The target is a DUF5133 domain-containing protein from Streptomyces.

Target sequence: MLLPAKSEVRRLLRRYRVCERATVAAPADLASRAAFEDSGYTLCVLMGERNPREAAAAARRYLCTDLVTYLRERNGRTRAAAVARRSRRSAPTTQDFRAG

Starting binder: PNEDSPLSPEEIEEILEIYRRYLEVMMRYGALEETADEIFEIFRDLLLKARSPARYRFIRRYARKLLAFVEEVERELQ

In silico complex, binder last:
């Protein structure tokens, strides 16, 4: 409900990987680099991460877990960086109701 | 009006307010706790770095989806 639909995360992660491969294949191509940078930005916004590679990793974890588990793990990592780990369960979601 | 045009300062403030309301909903449901300030600052930094037509378009569409979510959730809680 409150986080992106898994179908949208899957689509954007796929685009990120495609753009990455295109950039590797043609490093001097400015259009490919711009598309790759934009796709990484998009994942950062979607996953709440500053670094595109971390955002892609978060997306992979999100796709492999349910919404509640993902949020608990993210909250736990942040608290562990400062204090002890803790998180709360949220209401179950119908995440796909917003796939569009 | 054009989704591909740069974000105005007024538009940036509107989007940040939408995101703040979204985070408040997530905190209410126990999905976020003391990390909300850090998550907000990450989004704010990303918003200020939007420097391409594709980024402007994504941000506007994302903000519209967030607003729709927030309004629906707030209505259902009443």
């Amino acid at each position: 409900m409150l986080l992106p639909a898994k179908s949208e995360v899957r689509r954007l992660l796929r685009r990120y990987r495609v753009c990455e491969r295109a950039t590797v294949a043609a490093p001097a191509d400015l259009a490919s680099r711009a598309a790759f940078e934009d796709s990484g930005y998009t994942l950062c916004v979607l996953m709440g991460e500053r670094n595109p590679r971390e955002a892609a990793a978060a997306a992979r974890r999100y796709l492999c877990t349910d919404l509640v588990t993902y949020l608990r793990e993210r909250n736990g990592r942040t608290r562990a960086a400062a204090v002890a780990r803790r998180s709360r369960r949220s209401a179950p979601t119908t995440q796909d109701f917003r796939a569009g | 009006p054009n989704e591909d045009s740069p974000l105005s300062p007024e538009e940036i403030e509107e989007i940040l307010e939408i995101y703040r309301r979204y985070l408040e909903v997530m905190m209410r449901y126990g999905a976020l706790e003391e990390t909300a300030d850090e998550i907000f600052e990450i989004f704010r930094d990303l918003l200020l770095k939007a420097r391409s037509p594709a980024r402007y378009r994504f941000i506007r569409r994302y903000a519209r989806k967030l607003l729709a979510f927030v309004e629906e959730v707030e209505r259902e809680l009443q």

Every structure and binding effect described here is a computed prediction, not a measurement.

## Mutant 1: positions 25 and 33

Methionine in place of Val25, with tyrosine in place of Glu33, is predicted to preserve the starting binder's affinity, so that binder remains the baseline. Position 25 has no steady contact either way. Tyr33 gives up a salt bridge to the target's Arg79, while the pose shifts and the binder's Tyr22 hydrogen-bonds to the target's Leu3 backbone, perhaps compensating.

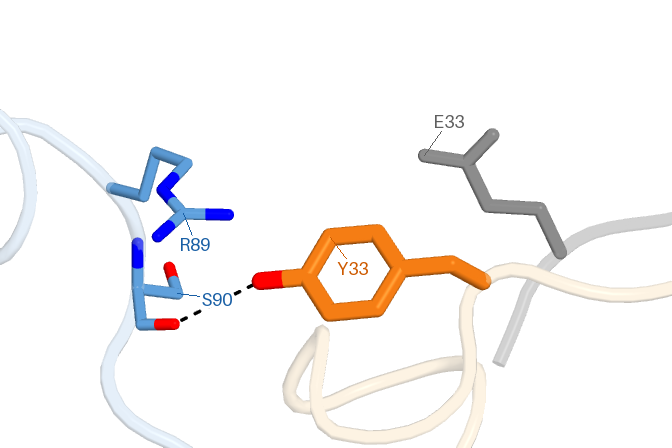
Tyrosine (orange) in place of Glu33 (gray, old binder overlaid on the new pose), with target Arg89 and Ser90 (blue). The close-ups each come from a single predicted structure, whose polar contacts are dashed; the text goes by what most predictions agree on, which may be fewer bonds.

## Mutant 2: positions 33 and 72

With glycine in place of Glu33 and glutamine in place of Glu72, predicted affinity stays level with the baseline. Position 72 remains off the interface, and Gly33 only grazes the target's Asn75. Again the bridge to target Arg79 goes, so we can infer that it matters little.

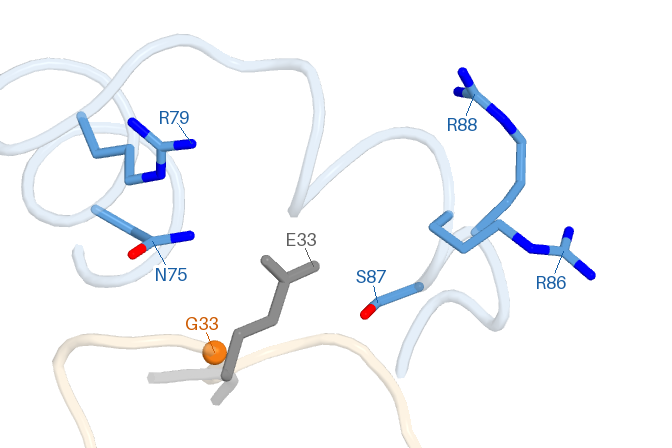
Glycine in place of Glu33, with target Asn75 and Arg79.

## Mutant 3: positions 39 and 55

If we put tyrosine in place of Ile39 and glutamine in place of Arg55, binding would probably improve. Both sites lie in helices. Tyr39 still rests against the target's Arg74 and adds a hydrogen bond, which isoleucine's side chain cannot make. Gln55 stays against target Tyr41 and trades a salt bridge with target Asp38 for a hydrogen bond.

The pose also shifts: the binder's Ala31 and Phe69 reach target Leu2, while its Phe43 leaves target Val45. We cannot divide the credit, and both edits enter the baseline.

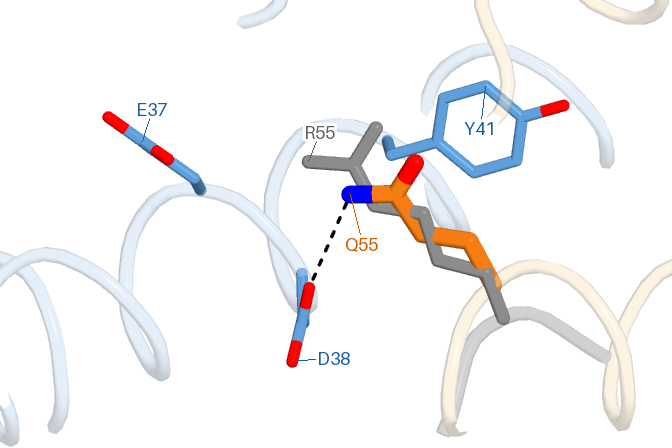
Glutamine in place of Arg55, with target Glu37, Asp38 and Tyr41.

## Mutant 4: positions 26 and 32

In this binder, leucine in place of Met26 and asparagine in place of Leu32 together boost predicted binding. Position 26, in the first helix, moves from the target's Leu2 to its Leu67 and Leu71, a natural hydrophobic match. In the following loop, Leu32 only brushed target Asn75, whereas Asn32 nestles against it and makes a backbone hydrogen bond.

As the pose shifts, some contacts with target Leu2 go, but the binder's Thr35 hydrogen-bonds to target Asn75 and its Glu38 pairs with target Arg74. Either edit could be responsible, and both join the baseline.

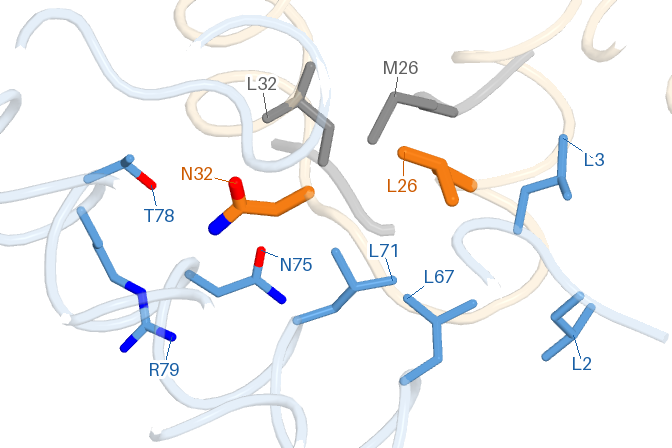
Leucine in place of Met26 and asparagine in place of Leu32, with target Leu2, Leu67, Leu71 and Asn75.

## Mutant 5: positions 20 and 59

Engineer in valine in place of both Arg20 and Ile59, and the target is expected to find an unchanged partner. Position 20 makes no lasting contact. In the third helix, the shorter Val59 loses target Val45 but keeps target Tyr41, which apparently suffices. The baseline stands.

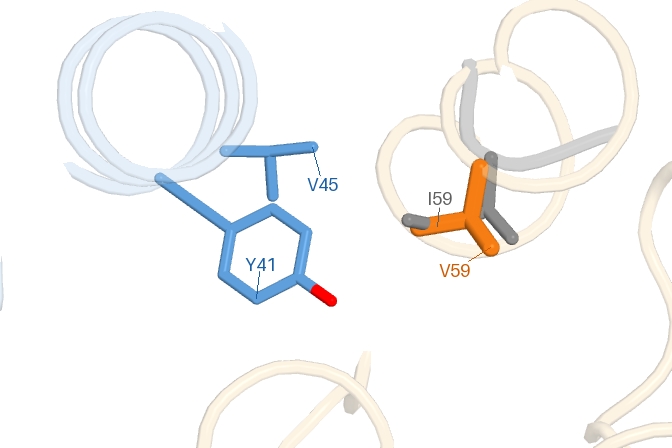
Valine in place of Ile59, with target Tyr41 and Val45.

## Mutant 6: positions 41 and 46

Aspartate in place of Glu41, with tyrosine in place of Leu46, is predicted to preserve the baseline's affinity. Either acid only skims the target's Arg50. Tyr46 keeps leucine's contacts with target Tyr41, Cys44 and Val45, then reaches target Arg50 and hydrogen-bonds to its backbone. The ring seems to fit, but the extra contacts bring no evident gain, and neither edit is kept.

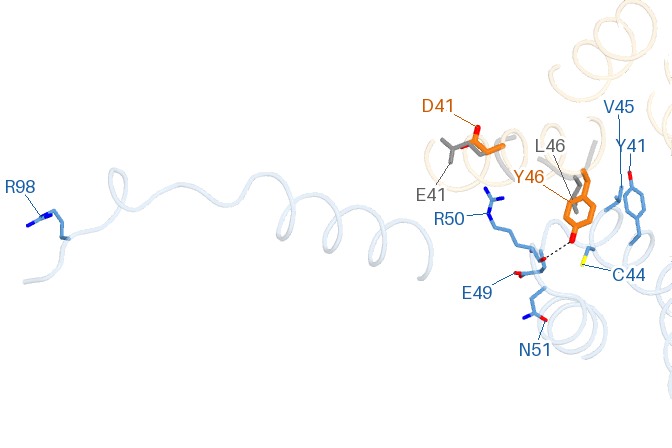
Tyrosine in place of Leu46 and aspartate in place of Glu41, with target Tyr41, Cys44, Val45 and Arg50.

## Mutant 7: positions 55 and 69

For the mutant with valine in place of Gln55 and tyrosine in place of Phe69, computed affinity holds level, leaving the baseline as it is. Val55 cannot hydrogen-bond to target Asp38, but leans on it and on target Tyr41, so that bond looks optional. Tyr69 covers the target's Met1, Leu2 and Leu3 as phenylalanine did.

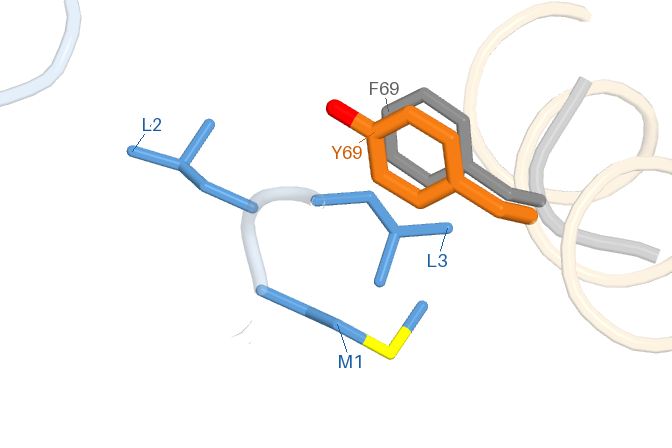
Tyrosine in place of Phe69, with target Met1, Leu2 and Leu3.

## Mutant 8: positions 59 and 62

With valine in place of Ile59 and alanine in place of Tyr62, binding would probably be untouched. Both smaller side chains let go of the target's Val45. Meanwhile the binder's Tyr22 settles against target Met1 and Leu2, which may offset the loss. We keep the baseline.

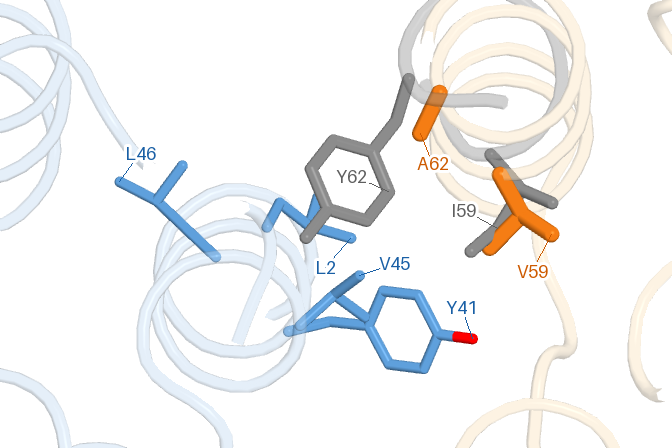
Valine in place of Ile59 and alanine in place of Tyr62, with target Leu2, Tyr41 and Val45.

## Mutant 9: positions 41 and 52

Aspartate in place of Glu41 and asparagine in place of Ser52 do not alter predicted binding, or the baseline. Position 41 stays marginal. In the loop before the third helix, Asn52 inherits serine's hydrogen bond to target Asp38, suggesting that either small donor serves.

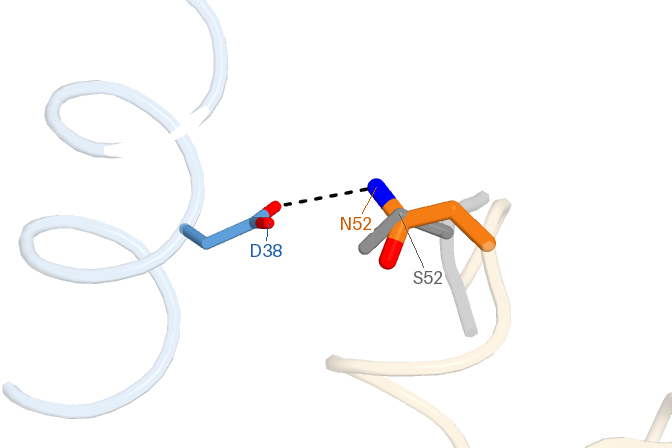
Asparagine in place of Ser52, with target Asp38.

## Mutant 10: positions 34 and 36

Given aspartate in place of Glu34 and isoleucine in place of Ala36, the target should, by prediction, find an equivalent partner. The shorter acid still lies against target Thr78, and position 36 has no steady contact, large or small. Neither edit carries forward.

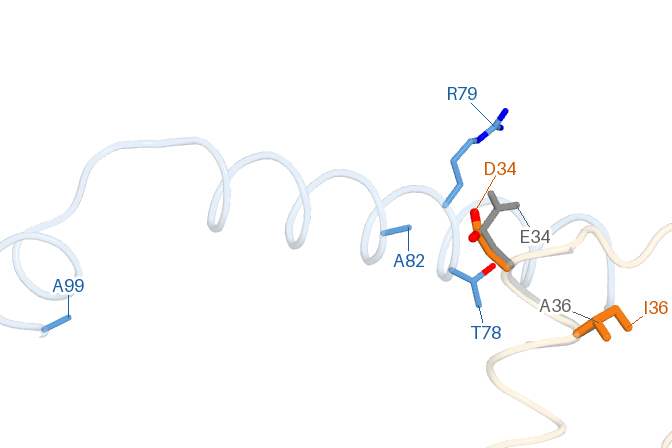
Aspartate in place of Glu34 and isoleucine in place of Ala36, with target Thr78, Arg79 and Ala82.

## Mutant 11: positions 31 and 47

Valine in place of Ala31, with glutamate in place of Leu47, is predicted to maintain affinity, so the baseline holds. Valine, also small and nonpolar, keeps the loop against target Leu71. Position 47 hardly meets target Tyr41, which may be why it tolerates a charge.

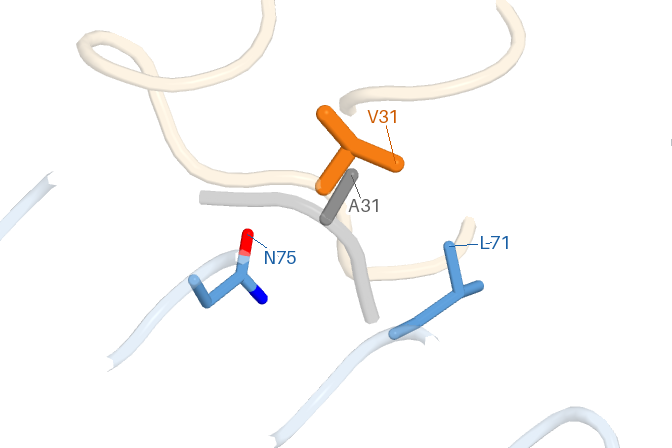
Valine in place of Ala31, with target Leu71 and Asn75.

## Mutant 12: positions 39 and 69

With methionine in place of Tyr39 and glutamine in place of Phe69, modelled affinity stays level. Met39 loses the target's Gly48 and Leu71 but keeps its Arg74. Gln69 retains target Leu2 and swaps the ring's wider coverage for a hydrogen bond to the target's Met1 backbone. Neither ring appears essential, though the baseline keeps both.

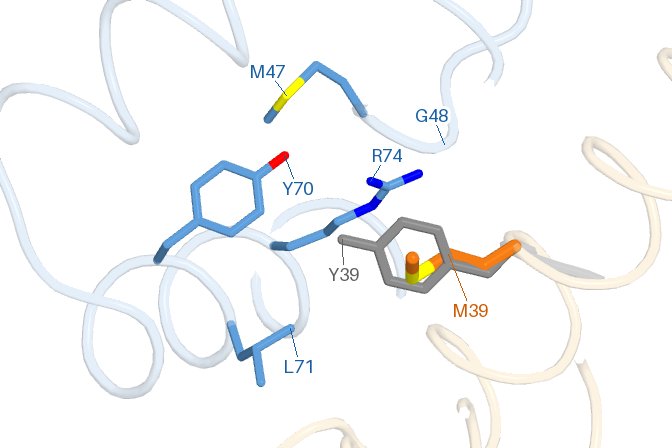
Methionine in place of Tyr39, with target Gly48, Leu71 and Arg74.

## Mutant 13: positions 62 and 66

If we put arginine in place of Tyr62 and phenylalanine in place of Leu66, binding would probably be unaffected. Arg62 leaves target Val45 for a salt bridge with target Glu8, possibly an even trade. Phe66 loses only a glancing contact with target Leu3. The baseline is unchanged.

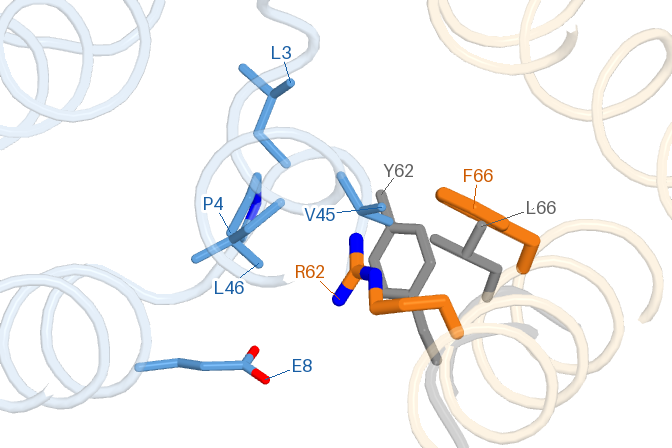
Arginine in place of Tyr62 and phenylalanine in place of Leu66, with target Leu3, Glu8 and Val45.

## Mutant 14: positions 32 and 50

Glutamine in place of Asn32 and glycine in place of Ala50 leave predicted binding, and the baseline, where they are. The longer amide still sits against target Asn75, and the backbone hydrogen bond survives. Position 50 remains at the fringe of target Tyr41.

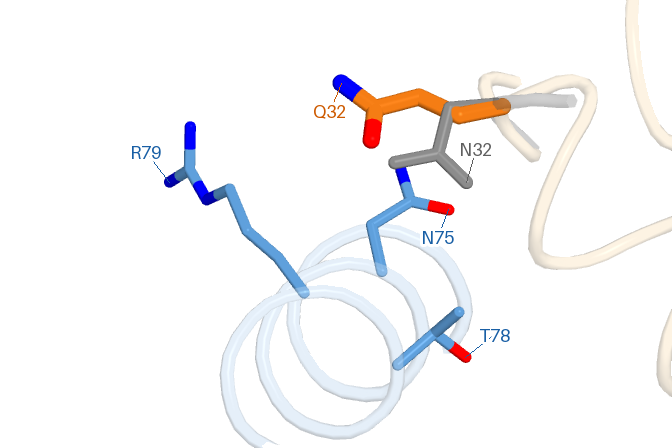
Glutamine in place of Asn32, with target Asn75, Thr78 and Arg79.

## Mutant 15: positions 31 and 69

Build in glycine in place of Ala31 and tyrosine in place of Phe69, and the target is expected to find a looser partner than the baseline, which stays. Gly31 loses target Leu71, and the neighbouring binder residue Asn32 lets go of target Asn75. Tyr69 slips off target Leu3.

Since Tyr69 was tolerated in mutant 7, suspicion falls on glycine, which removes a methyl group and may make the loop too flexible. That is an inference, as glycine is not tested alone.

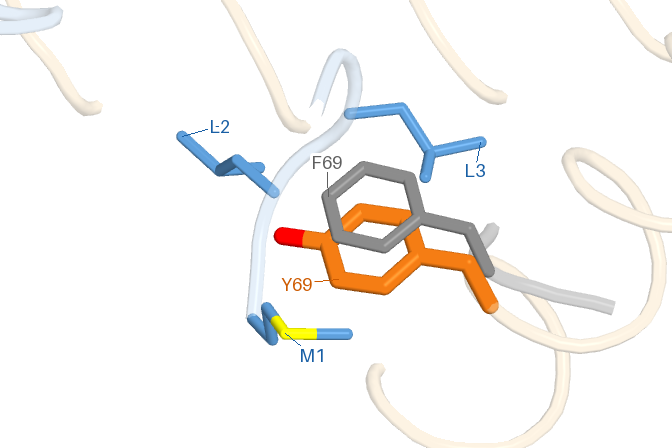
Tyrosine in place of Phe69, with target Met1, Leu2 and Leu3.

## Mutant 16: positions 20 and 32

Serine in place of Arg20, with histidine in place of Asn32, is predicted to preserve affinity. Position 20 is again out of contact. His32 keeps asparagine's hold on target Asn75 and adds a hydrogen bond to it, without evident benefit, so neither edit is kept.

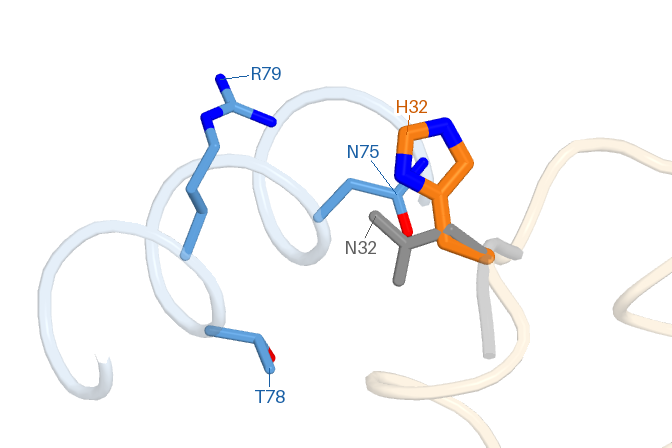
Histidine in place of Asn32, with target Asn75, Thr78 and Arg79.

## What the target wants

The best design overall is mutant 4, carrying Leu26, Asn32, Tyr39 and Gln55 and predicted to bind better than the start.

Final binder: PNEDSPLSPEEIEEILEIYRRYLEVLMRYGANEETADEYFEIFRDLLLKARSPAQYRFIRRYARKLLAFVEEVERELQ

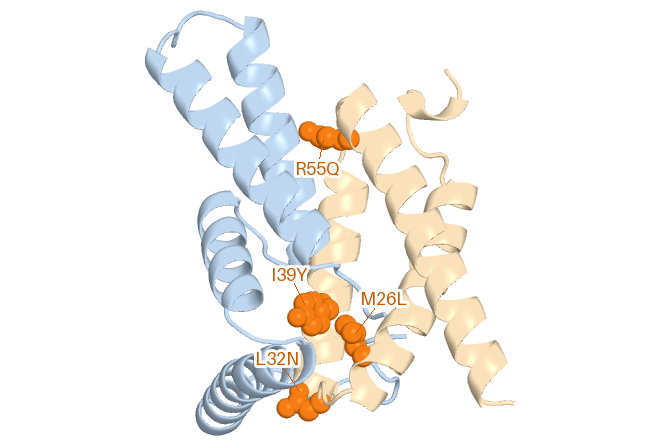
The final complex, with the target pale blue, the binder pale orange and the changed side chains as orange spheres.

The predictions favor a binder loop held against the target's Leu71 and Asn75, with alanine or valine at 31 and a polar residue at 32, whether asparagine, glutamine or histidine. Nearby, they favor leucine at 26 against target Leu67 and Leu71, and tyrosine or methionine at 39 against target Arg74.

Around target Tyr41 and Val45, the models place nonpolar or aromatic binder side chains at 46, 58 and 59. Target Asp38 is met by a small hydrogen-bond donor at 52 and glutamine or valine at 55. The binder's Glu38, Asp45 and Lys65 pair with the target's Arg74, Arg50 and Glu8 respectively, though these three, like Phe58, go untested.

Positions 62 and 69 accept varied chemistry, and extra hydrogen bonds alone promise little. What the predictions advise avoiding is glycine at 31, at least alongside tyrosine at 69.